The binder covered a mostly helical surface of an oxidoreductase-like domain-containing protein from Gammaproteobacteria. Glutamates and glutamines lined this surface, along with an exposed tryptophan and a short loop at one end. The binder was a nanobody, numbered here sequentially along its chain and not by an antibody scheme. All structures and binding effects were computed, and none was checked by experiment.

Target sequence: MSRTPSAMQQLLTTIHTNIPFDQLDEARVCSGQCIGCPKKLLEYLEQEVQWWQQSLDAGEVPKLGDIEKLSRSSQKIYRVLQKNQIL

Starting nanobody: EVQLQASGGGLVQPGGSLRLSCAASGIPDSDDRLSWYRQAPGKQREVVATITSSGIERYQDSVEGRFTISRDMAKNTVYLQMNSLKPEDTAVYFCNAREKDHDSKKYWGQGTQVTVSS

A model of the two together, with the target as the first chain:
Amino acid sequence: MSRTPSAMQQLLTTIHTNIPFDQLDEARVCSGQCIGCPKKLLEYLEQEVQWWQQSLDAGEVPKLGDIEKLSRSSQKIYRVLQKNQIL
Amino acid sequence: EVQLQASGGGLVQPGGSLRLSCAASGIPDSDDRLSWYRQAPGKQREVVATITSSGIERYQDSVEGRFTISRDMAKNTVYLQMNSLKPEDTAVYFCNAREKDHDSKKYWGQGTQVTVSS
Repeated sequence: MSRTPSAMQQLLTTIHTNIPFDQLDEARVCSGQCIGCPKKLLEYLEQEVQWWQQSLDAGEVPKLGDIEKLSRSSQKIYRVLQKNQIL
Repeated sequence: EVQLQASGGGLVQPGGSLRLSCAASGIPDSDDRLSWYRQAPGKQREVVATITSSGIERYQDSVEGRFTISRDMAKNTVYLQMNSLKPEDTAVYFCNAREKDHDSKKYWGQGTQVTVSS
């Protein structure tokens, strides 16, 4: 029995808790004081989060590498958002 | 009223190509993501491709390299160019646009049947 669907779901929940995508639209994120590329990183992360949620809903079983990659990407993006005082 | 209109399906031989289109109108809080899904008989609907307003594309592994998603921002229309079609691509294809203010809701396009058979 694979635990990866549960682990991915927990990761997606954690990302939503720490990064409020609905409140971080383009107008708020890129008001002229951005360090790095937070707008594009947020779009990428939100797309990945939705992709995996839809995949889990369809019964797909993620690989351990998928979870590690998303965890790493989300942590990196979270730090960029903190540097830009968006969080 | 939200209207999602998928078209372009048909019967094609293996190795053939089809181009699907989906026009979206009436979305009051438009999502910046547009997506294609498919559903084969007796199976769950699965995501095939997505595209963001910045043009960031994501593909299911089984179609990457064969399918291309694109959008026309002026027409609020998304396309799916399907090349090198295989029998396993046979399904009803749907388009979707998510409303940001209603996270759990999905706006489904009318499906278009794609059948790949010799």

## Variant 1: positions 56 and 103

With I to T at position 56 in CDR2 and D to Y at position 103 in CDR3, predicted affinity fell sharply. I56 had rested against the target's Y44 and made a backbone hydrogen bond to its Q47, while D103 had no lasting contact. The variant could not be placed reliably, and neither mutation could be blamed alone. The starting design remained the running best.

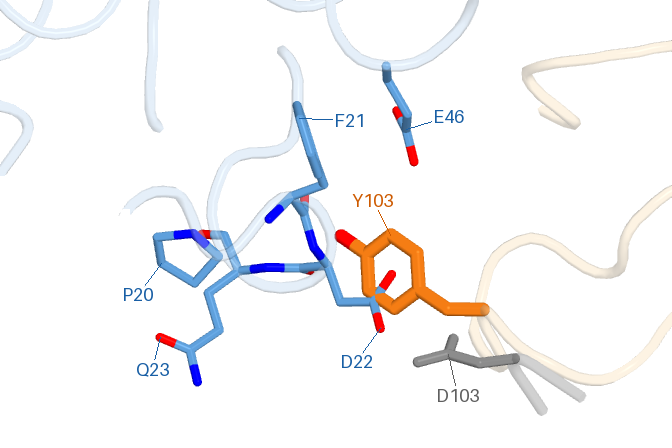
D to Y at position 103, overlaid on the earlier pose near the target's F21, D22 and E46, with the old side chain gray, the new one orange and target residues blue. Throughout, dashed lines are the polar contacts of just the one model drawn; the text counts only contacts that most of the models share.

## Variant 2: positions 32 and 56

The modelled interaction got weaker with D to Y at position 32 in CDR1 and I to G at position 56. D32 had made no steady contact. Glycine removed the side chain that had met the target's Y44 and may have loosened the loop, but the binding geometry was too uncertain to confirm this. Both mutations were dropped.

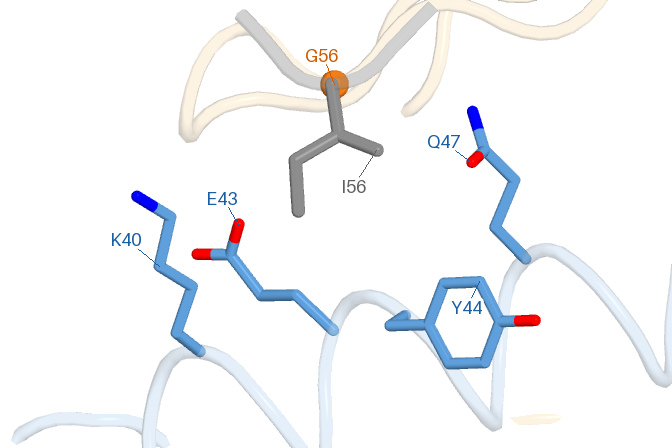
I to G at position 56, overlaid on the earlier pose beside the target's E43, Y44 and Q47.

## Variant 3: position 33

R to W at position 33 in CDR1 raised predicted affinity. Arginine had formed a salt bridge with the target's E46 and a hydrogen bond to its Q50. Tryptophan gave these up and lay against the target's E43, E46 and Q47, while the binder's S54 gained a backbone hydrogen bond to E43. Glutamate and glutamine have nonpolar stems, and covering them with a broad ring was apparently worth more than the charge pair. This became the running best.

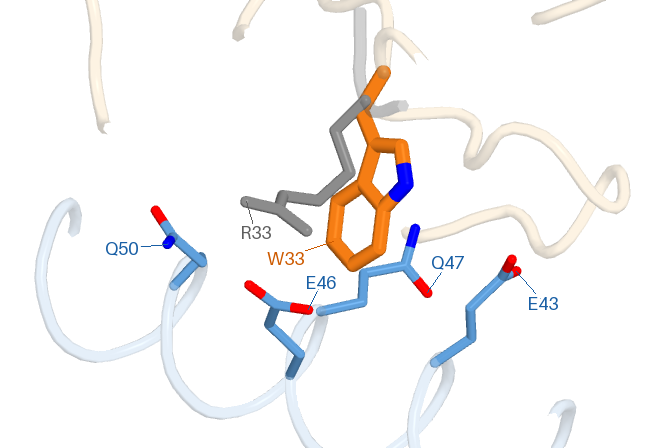
R to W at position 33, with the target's E43, E46, Q47 and Q50.

## Variant 4: positions 52 and 98

Combining T to S at position 52 in CDR2 with R to N at position 98 in CDR3 made the modelled interaction stronger. T52 had hydrogen-bonded to the target's E43 and pressed on its Q47, which serine only grazed. Position 98 exchanged a salt bridge with the target's E46 for contact with its Q54.

The binder's S35 gained a hydrogen bond to Q54, and W33 went from packing against Q47 to hydrogen-bonding with it. The binder's T50 and S53 lost bonds to Q47 and E43, respectively. Smaller side chains may have let the binder settle differently, though their separate effects were unknown. Both were carried forward.

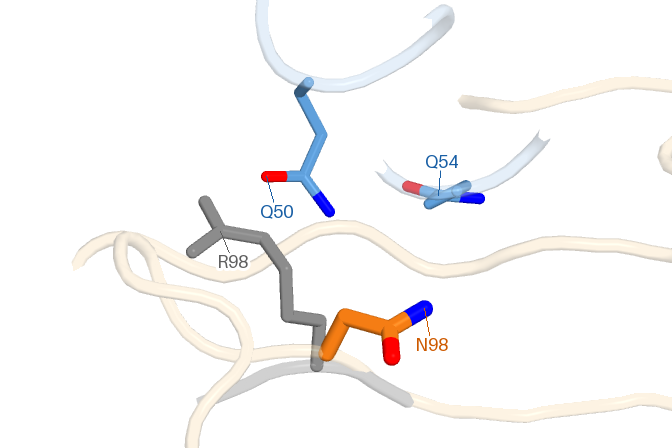
R to N at position 98 near the target's Q50 and Q54, with the old binder overlaid on the new pose.

## Variant 5: position 57

Predicted affinity dropped steeply after E to T at position 57 in CDR2. The glutamate had only brushed the target's Q47, and the variant had no dependable pose. So marginal a contact did not explain the loss, and glutamate stayed.

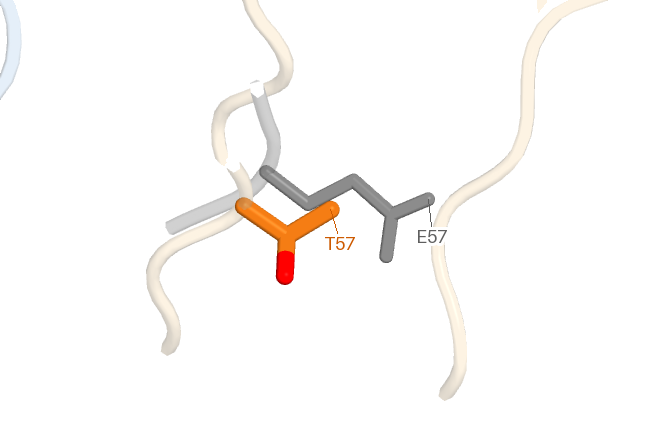
E to T at position 57, with no target residue close enough to be drawn.

## Variant 6: position 33

W to H at position 33 left the modelled interaction much weaker. Tryptophan had covered the target's E46 and Q50 and hydrogen-bonded to its Q47, whereas the histidine variant found no convincing placement. A smaller, more polar ring probably could not cover the same stretch of helix. Tryptophan was retained.

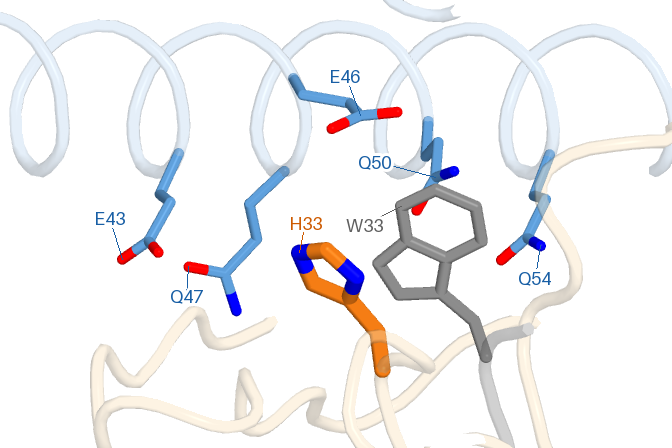
W to H at position 33, with the target's E43, E46, Q47, Q50 and Q54.

## Variant 7: position 56

Made on its own, I to T at position 56 increased predicted affinity. Isoleucine had by then been touching the target's E43 and Q47, with a backbone hydrogen bond to Q47. Threonine kept only the packing against Q47, which now took a backbone hydrogen bond from the binder's T50. A smaller, polar residue may have suited this polar edge. The loss in variant 1 could thus have come from Y103 or from the earlier background. This variant became the running best.

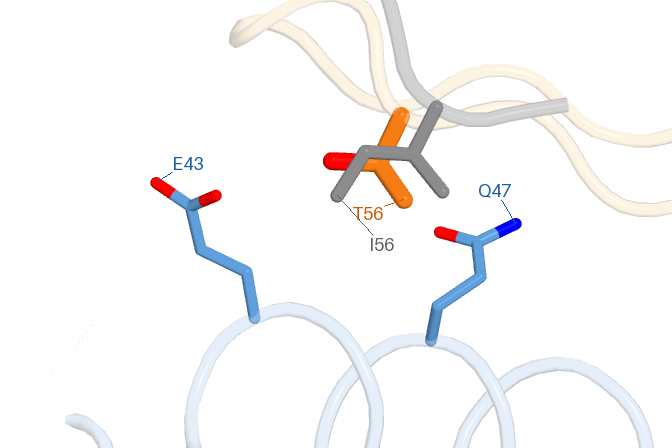
I to T at position 56, beside the target's E43 and Q47.

## Variant 8: position 53

With S to K at position 53 in CDR2, predicted affinity fell. Neither residue held a contact with the target, so the added positive charge found no steady partner on this acidic surface. The contacts offered no reason for the decline, and serine was kept.

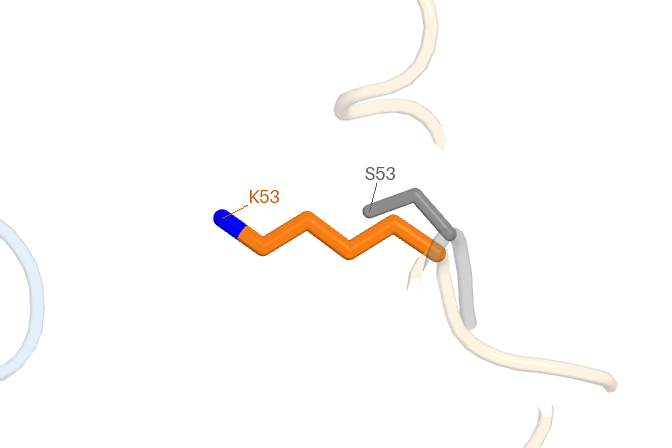
S to K at position 53, with no target residue near enough to be drawn.

## Variant 9: positions 100 and 102

Two CDR3 mutations, K to I at position 100 and H to N at position 102, greatly weakened the modelled interaction. K100 had formed a salt bridge with the target's E46, while H102 had no regular partner. The new pose was unreliable. Isoleucine cannot pair with a carboxylate, a plausible cost, but N102 may also have contributed. Neither was kept.

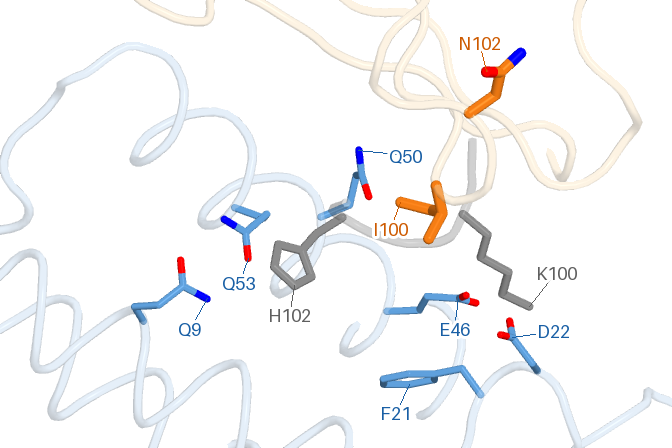
K to I at position 100 and H to N at position 102, overlaid on the earlier pose near the target's D22, E46, Q50 and Q53.

## Variant 10: positions 33 and 100

A large fall in predicted affinity followed W to Y at position 33 and K to R at position 100. Like tryptophan, tyrosine lay on the target's E46, Q47 and Q50. Arginine preserved the salt bridge to E46 and added packing against it. The binder's framework residue Y37, however, lost its hydrogen bond to the target's Q54. The smaller ring may have seated the binder less well, though the pairing left the cause open. The running best was unchanged.

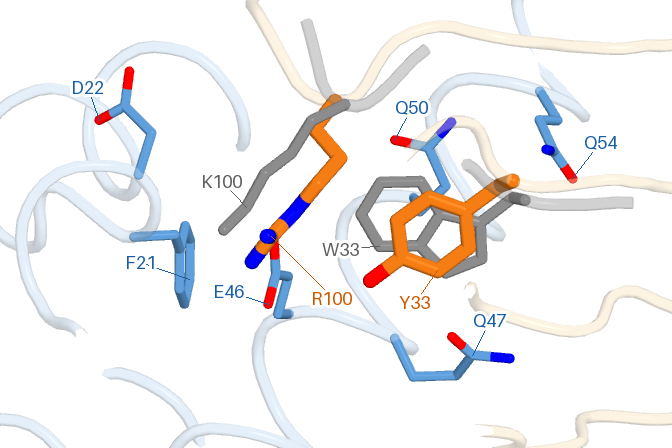
W to Y at position 33 and K to R at position 100, with the target's E46, Q47, Q50 and Q54.

## Variant 11: positions 102 and 104

The modelled interaction got far weaker with H to Y at position 102 and S to T at position 104. Neither original CDR3 residue had touched the target consistently, and the variant's placement was uncertain. An effect on loop shape was possible, but the contacts gave no explanation. Both mutations were discarded.

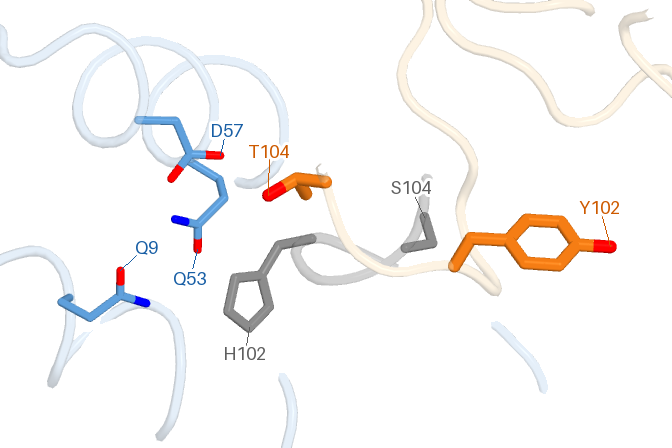
H to Y at position 102 and S to T at position 104, overlaid on the earlier pose near the target's Q9, Q53 and D57.

## Variant 12: positions 96 and 102

N to T at position 96, at the base of CDR3, together with H to N at position 102, lowered predicted affinity sharply. N96 had only skimmed the target's Q54, and no trustworthy pose emerged. Every variant replacing H102 had now fared badly, hinting at a role in loop structure, but each carried a second mutation. The pair was set aside.

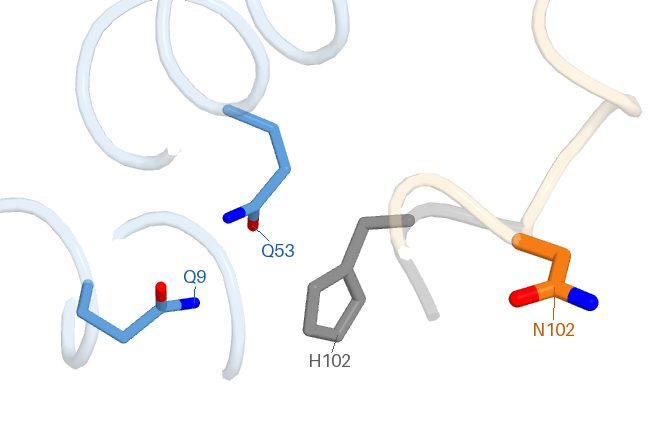
H to N at position 102, near the target's Q9 and Q53.

## Variant 13: positions 51 and 101

After I to V at position 51 in CDR2 and D to E at position 101 in CDR3, the modelled interaction was much weaker. Valine lost a faint contact with the target's Q47. D101 already sat near the target's D22, and the longer glutamate pressed against it, plausibly increasing repulsion. The binder's K106 also lost its salt bridge to the target's D57. Neither mutation was isolated or retained.

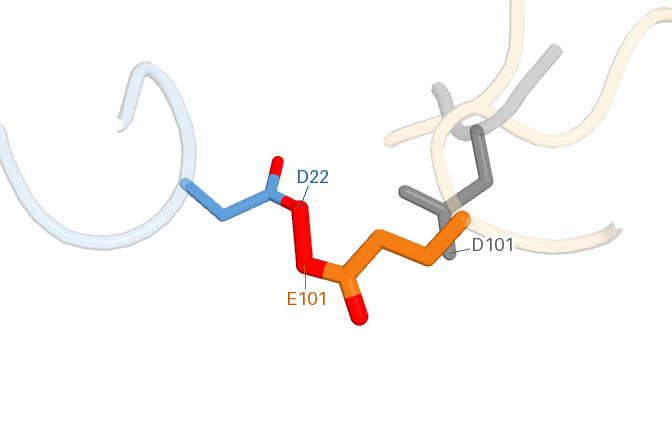
D to E at position 101, beside the target's D22.

## Variant 14: position 35

Predicted affinity declined with S to N at position 35 in CDR1. Serine had hydrogen-bonded to the target's Q54, but asparagine hardly touched it. The binder's N98 gained a bond to the target's Q50, and T50 traded its backbone bond to the target's Q47 for another hydrogen bond to that residue, without offsetting the loss. The short hydroxyl side chain seemed the better fit and stayed.

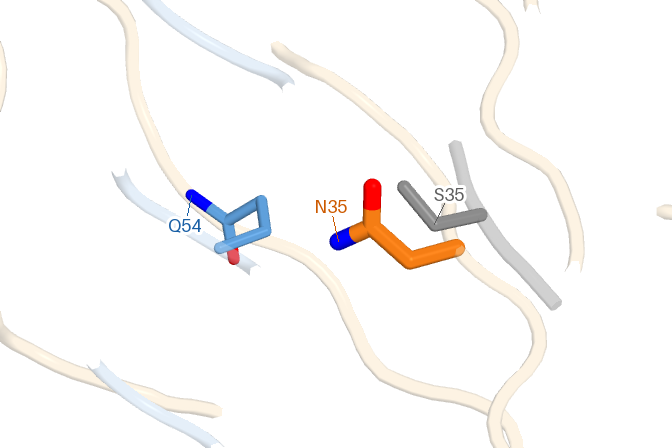
S to N at position 35, beside the target's Q54.

## Variant 15: positions 35 and 59

S to K at position 35 and Y to F at position 59 in CDR2 brought a steep fall in predicted affinity. S35 had bonded to the target's Q54, and Y59 had lightly touched its W51. The variant could not be positioned with confidence. Lysine was probably too long for serine's site, although F59 could not be cleared. Both were dropped.

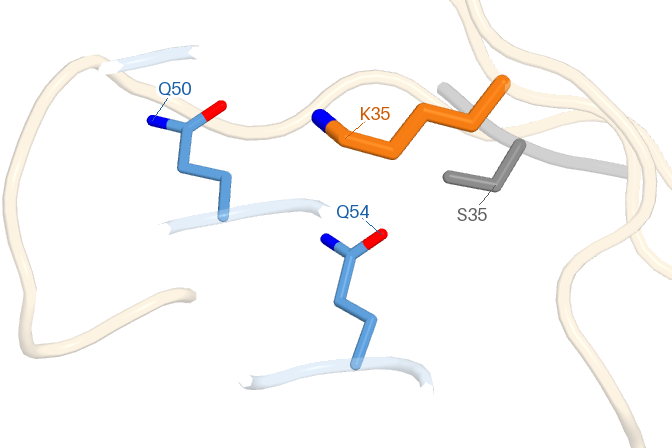
S to K at position 35, with the target's Q50 and Q54.

## Variant 16: positions 32 and 100

With D to Y at position 32 and K to R at position 100, the modelled interaction got stronger. Position 32 had no steady contact before or after, though removing a negative charge near an acidic target may have helped. Arginine kept lysine's salt bridge to the target's E46 and also packed against it. Credit could not be divided, but the result pointed to Y33 as the likelier liability in variant 10. Both mutations entered the running best.

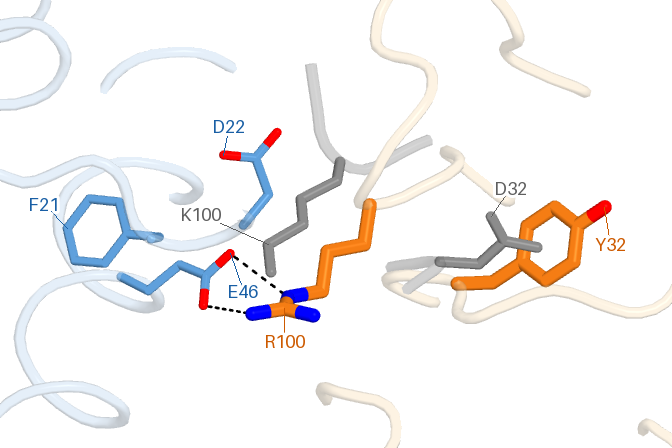
K to R at position 100 and D to Y at position 32, with the target's F21, D22 and E46.

## Variant 17: positions 52 and 59

Predicted affinity fell a long way with S to T at position 52 and Y to I at position 59. Where serine had grazed the target's Q47, threonine packed against it and E43, and hydrogen-bonded to E43, as did the binder's S53. Position 59 still only brushed the target's W51.

Elsewhere, the binder's S35 lost its bond to the target's Q54, and framework residues Q44 and E46 lost contact with the target's G59 and E60. The binder may have tilted toward E43 at the expense of the far end, partly reversing variant 4. Neither mutation was kept.

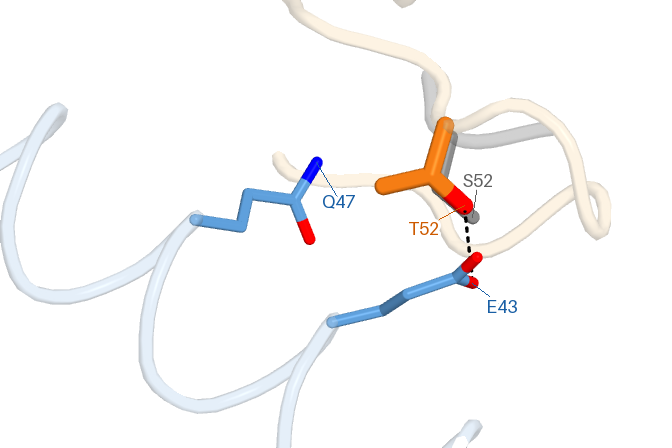
S to T at position 52 near the target's E43 and Q47, with the old binder overlaid on the new pose.

## Variant 18: positions 56 and 101

T to G at position 56 and D to R at position 101 left predicted affinity about level. Glycine gave up most of threonine's contact with the target's Q47, and the binder's T50 lost its backbone bond there. Arginine removed the like-charge pairing with the target's D22 but scarcely touched it. A loss and a gain may have cancelled, or both changes may have mattered little. The running best stood.

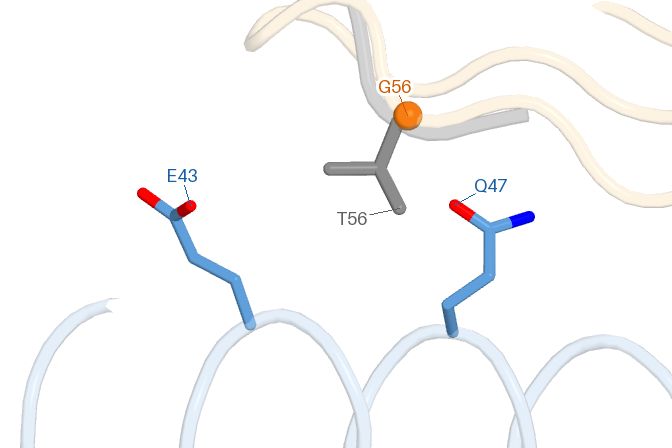
T to G at position 56, beside the target's E43 and Q47.

## The resulting design

Variant 16 was the best overall, carrying Y32, W33, S52, T56, N98 and R100. Its interface was modelled with confidence, and its predicted affinity was far above that of the start.

Final nanobody: EVQLQASGGGLVQPGGSLRLSCAASGIPDSDYWLSWYRQAPGKQREVVATISSSGTERYQDSVEGRFTISRDMAKNTVYLQMNSLKPEDTAVYFCNANERDHDSKKYWGQGTQVTVSS

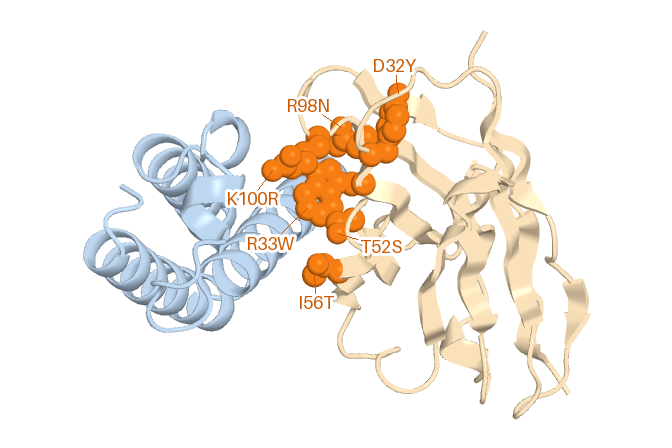
The whole final complex, with the target pale blue, the binder pale orange and side chains that differ from the start as orange spheres.

The predictions favored a broad ring at binder position 33, lying across the target's E46, Q47 and Q50, and tryptophan was the best residue tried. They also favored small polar residues nearby: S35 bonding to the target's Q54, T56 against its Q47, and S52, whose support came only from paired mutations.

Positive side chains met the target's acids, with binder R100 on E46, R58 on E48 and K106 on D57. The binder's V47, T50, R58 and Q60 covered the target's W51, and its Y37 and T50 bonded to Q54. Of these binder positions only 100 was varied, so the others' preferences remained untested.

The predictions argued against smaller rings at position 33, larger side chains at 35 and, less certainly, a longer acid at 101 or loss of the positive charge at 100. They also called for caution at the binder's S53, E57 and H102, where variants fared worse despite little direct contact. Extra contacts near the target's E43 were not favored when they came with a looser hold on Q54 and the loop beyond it.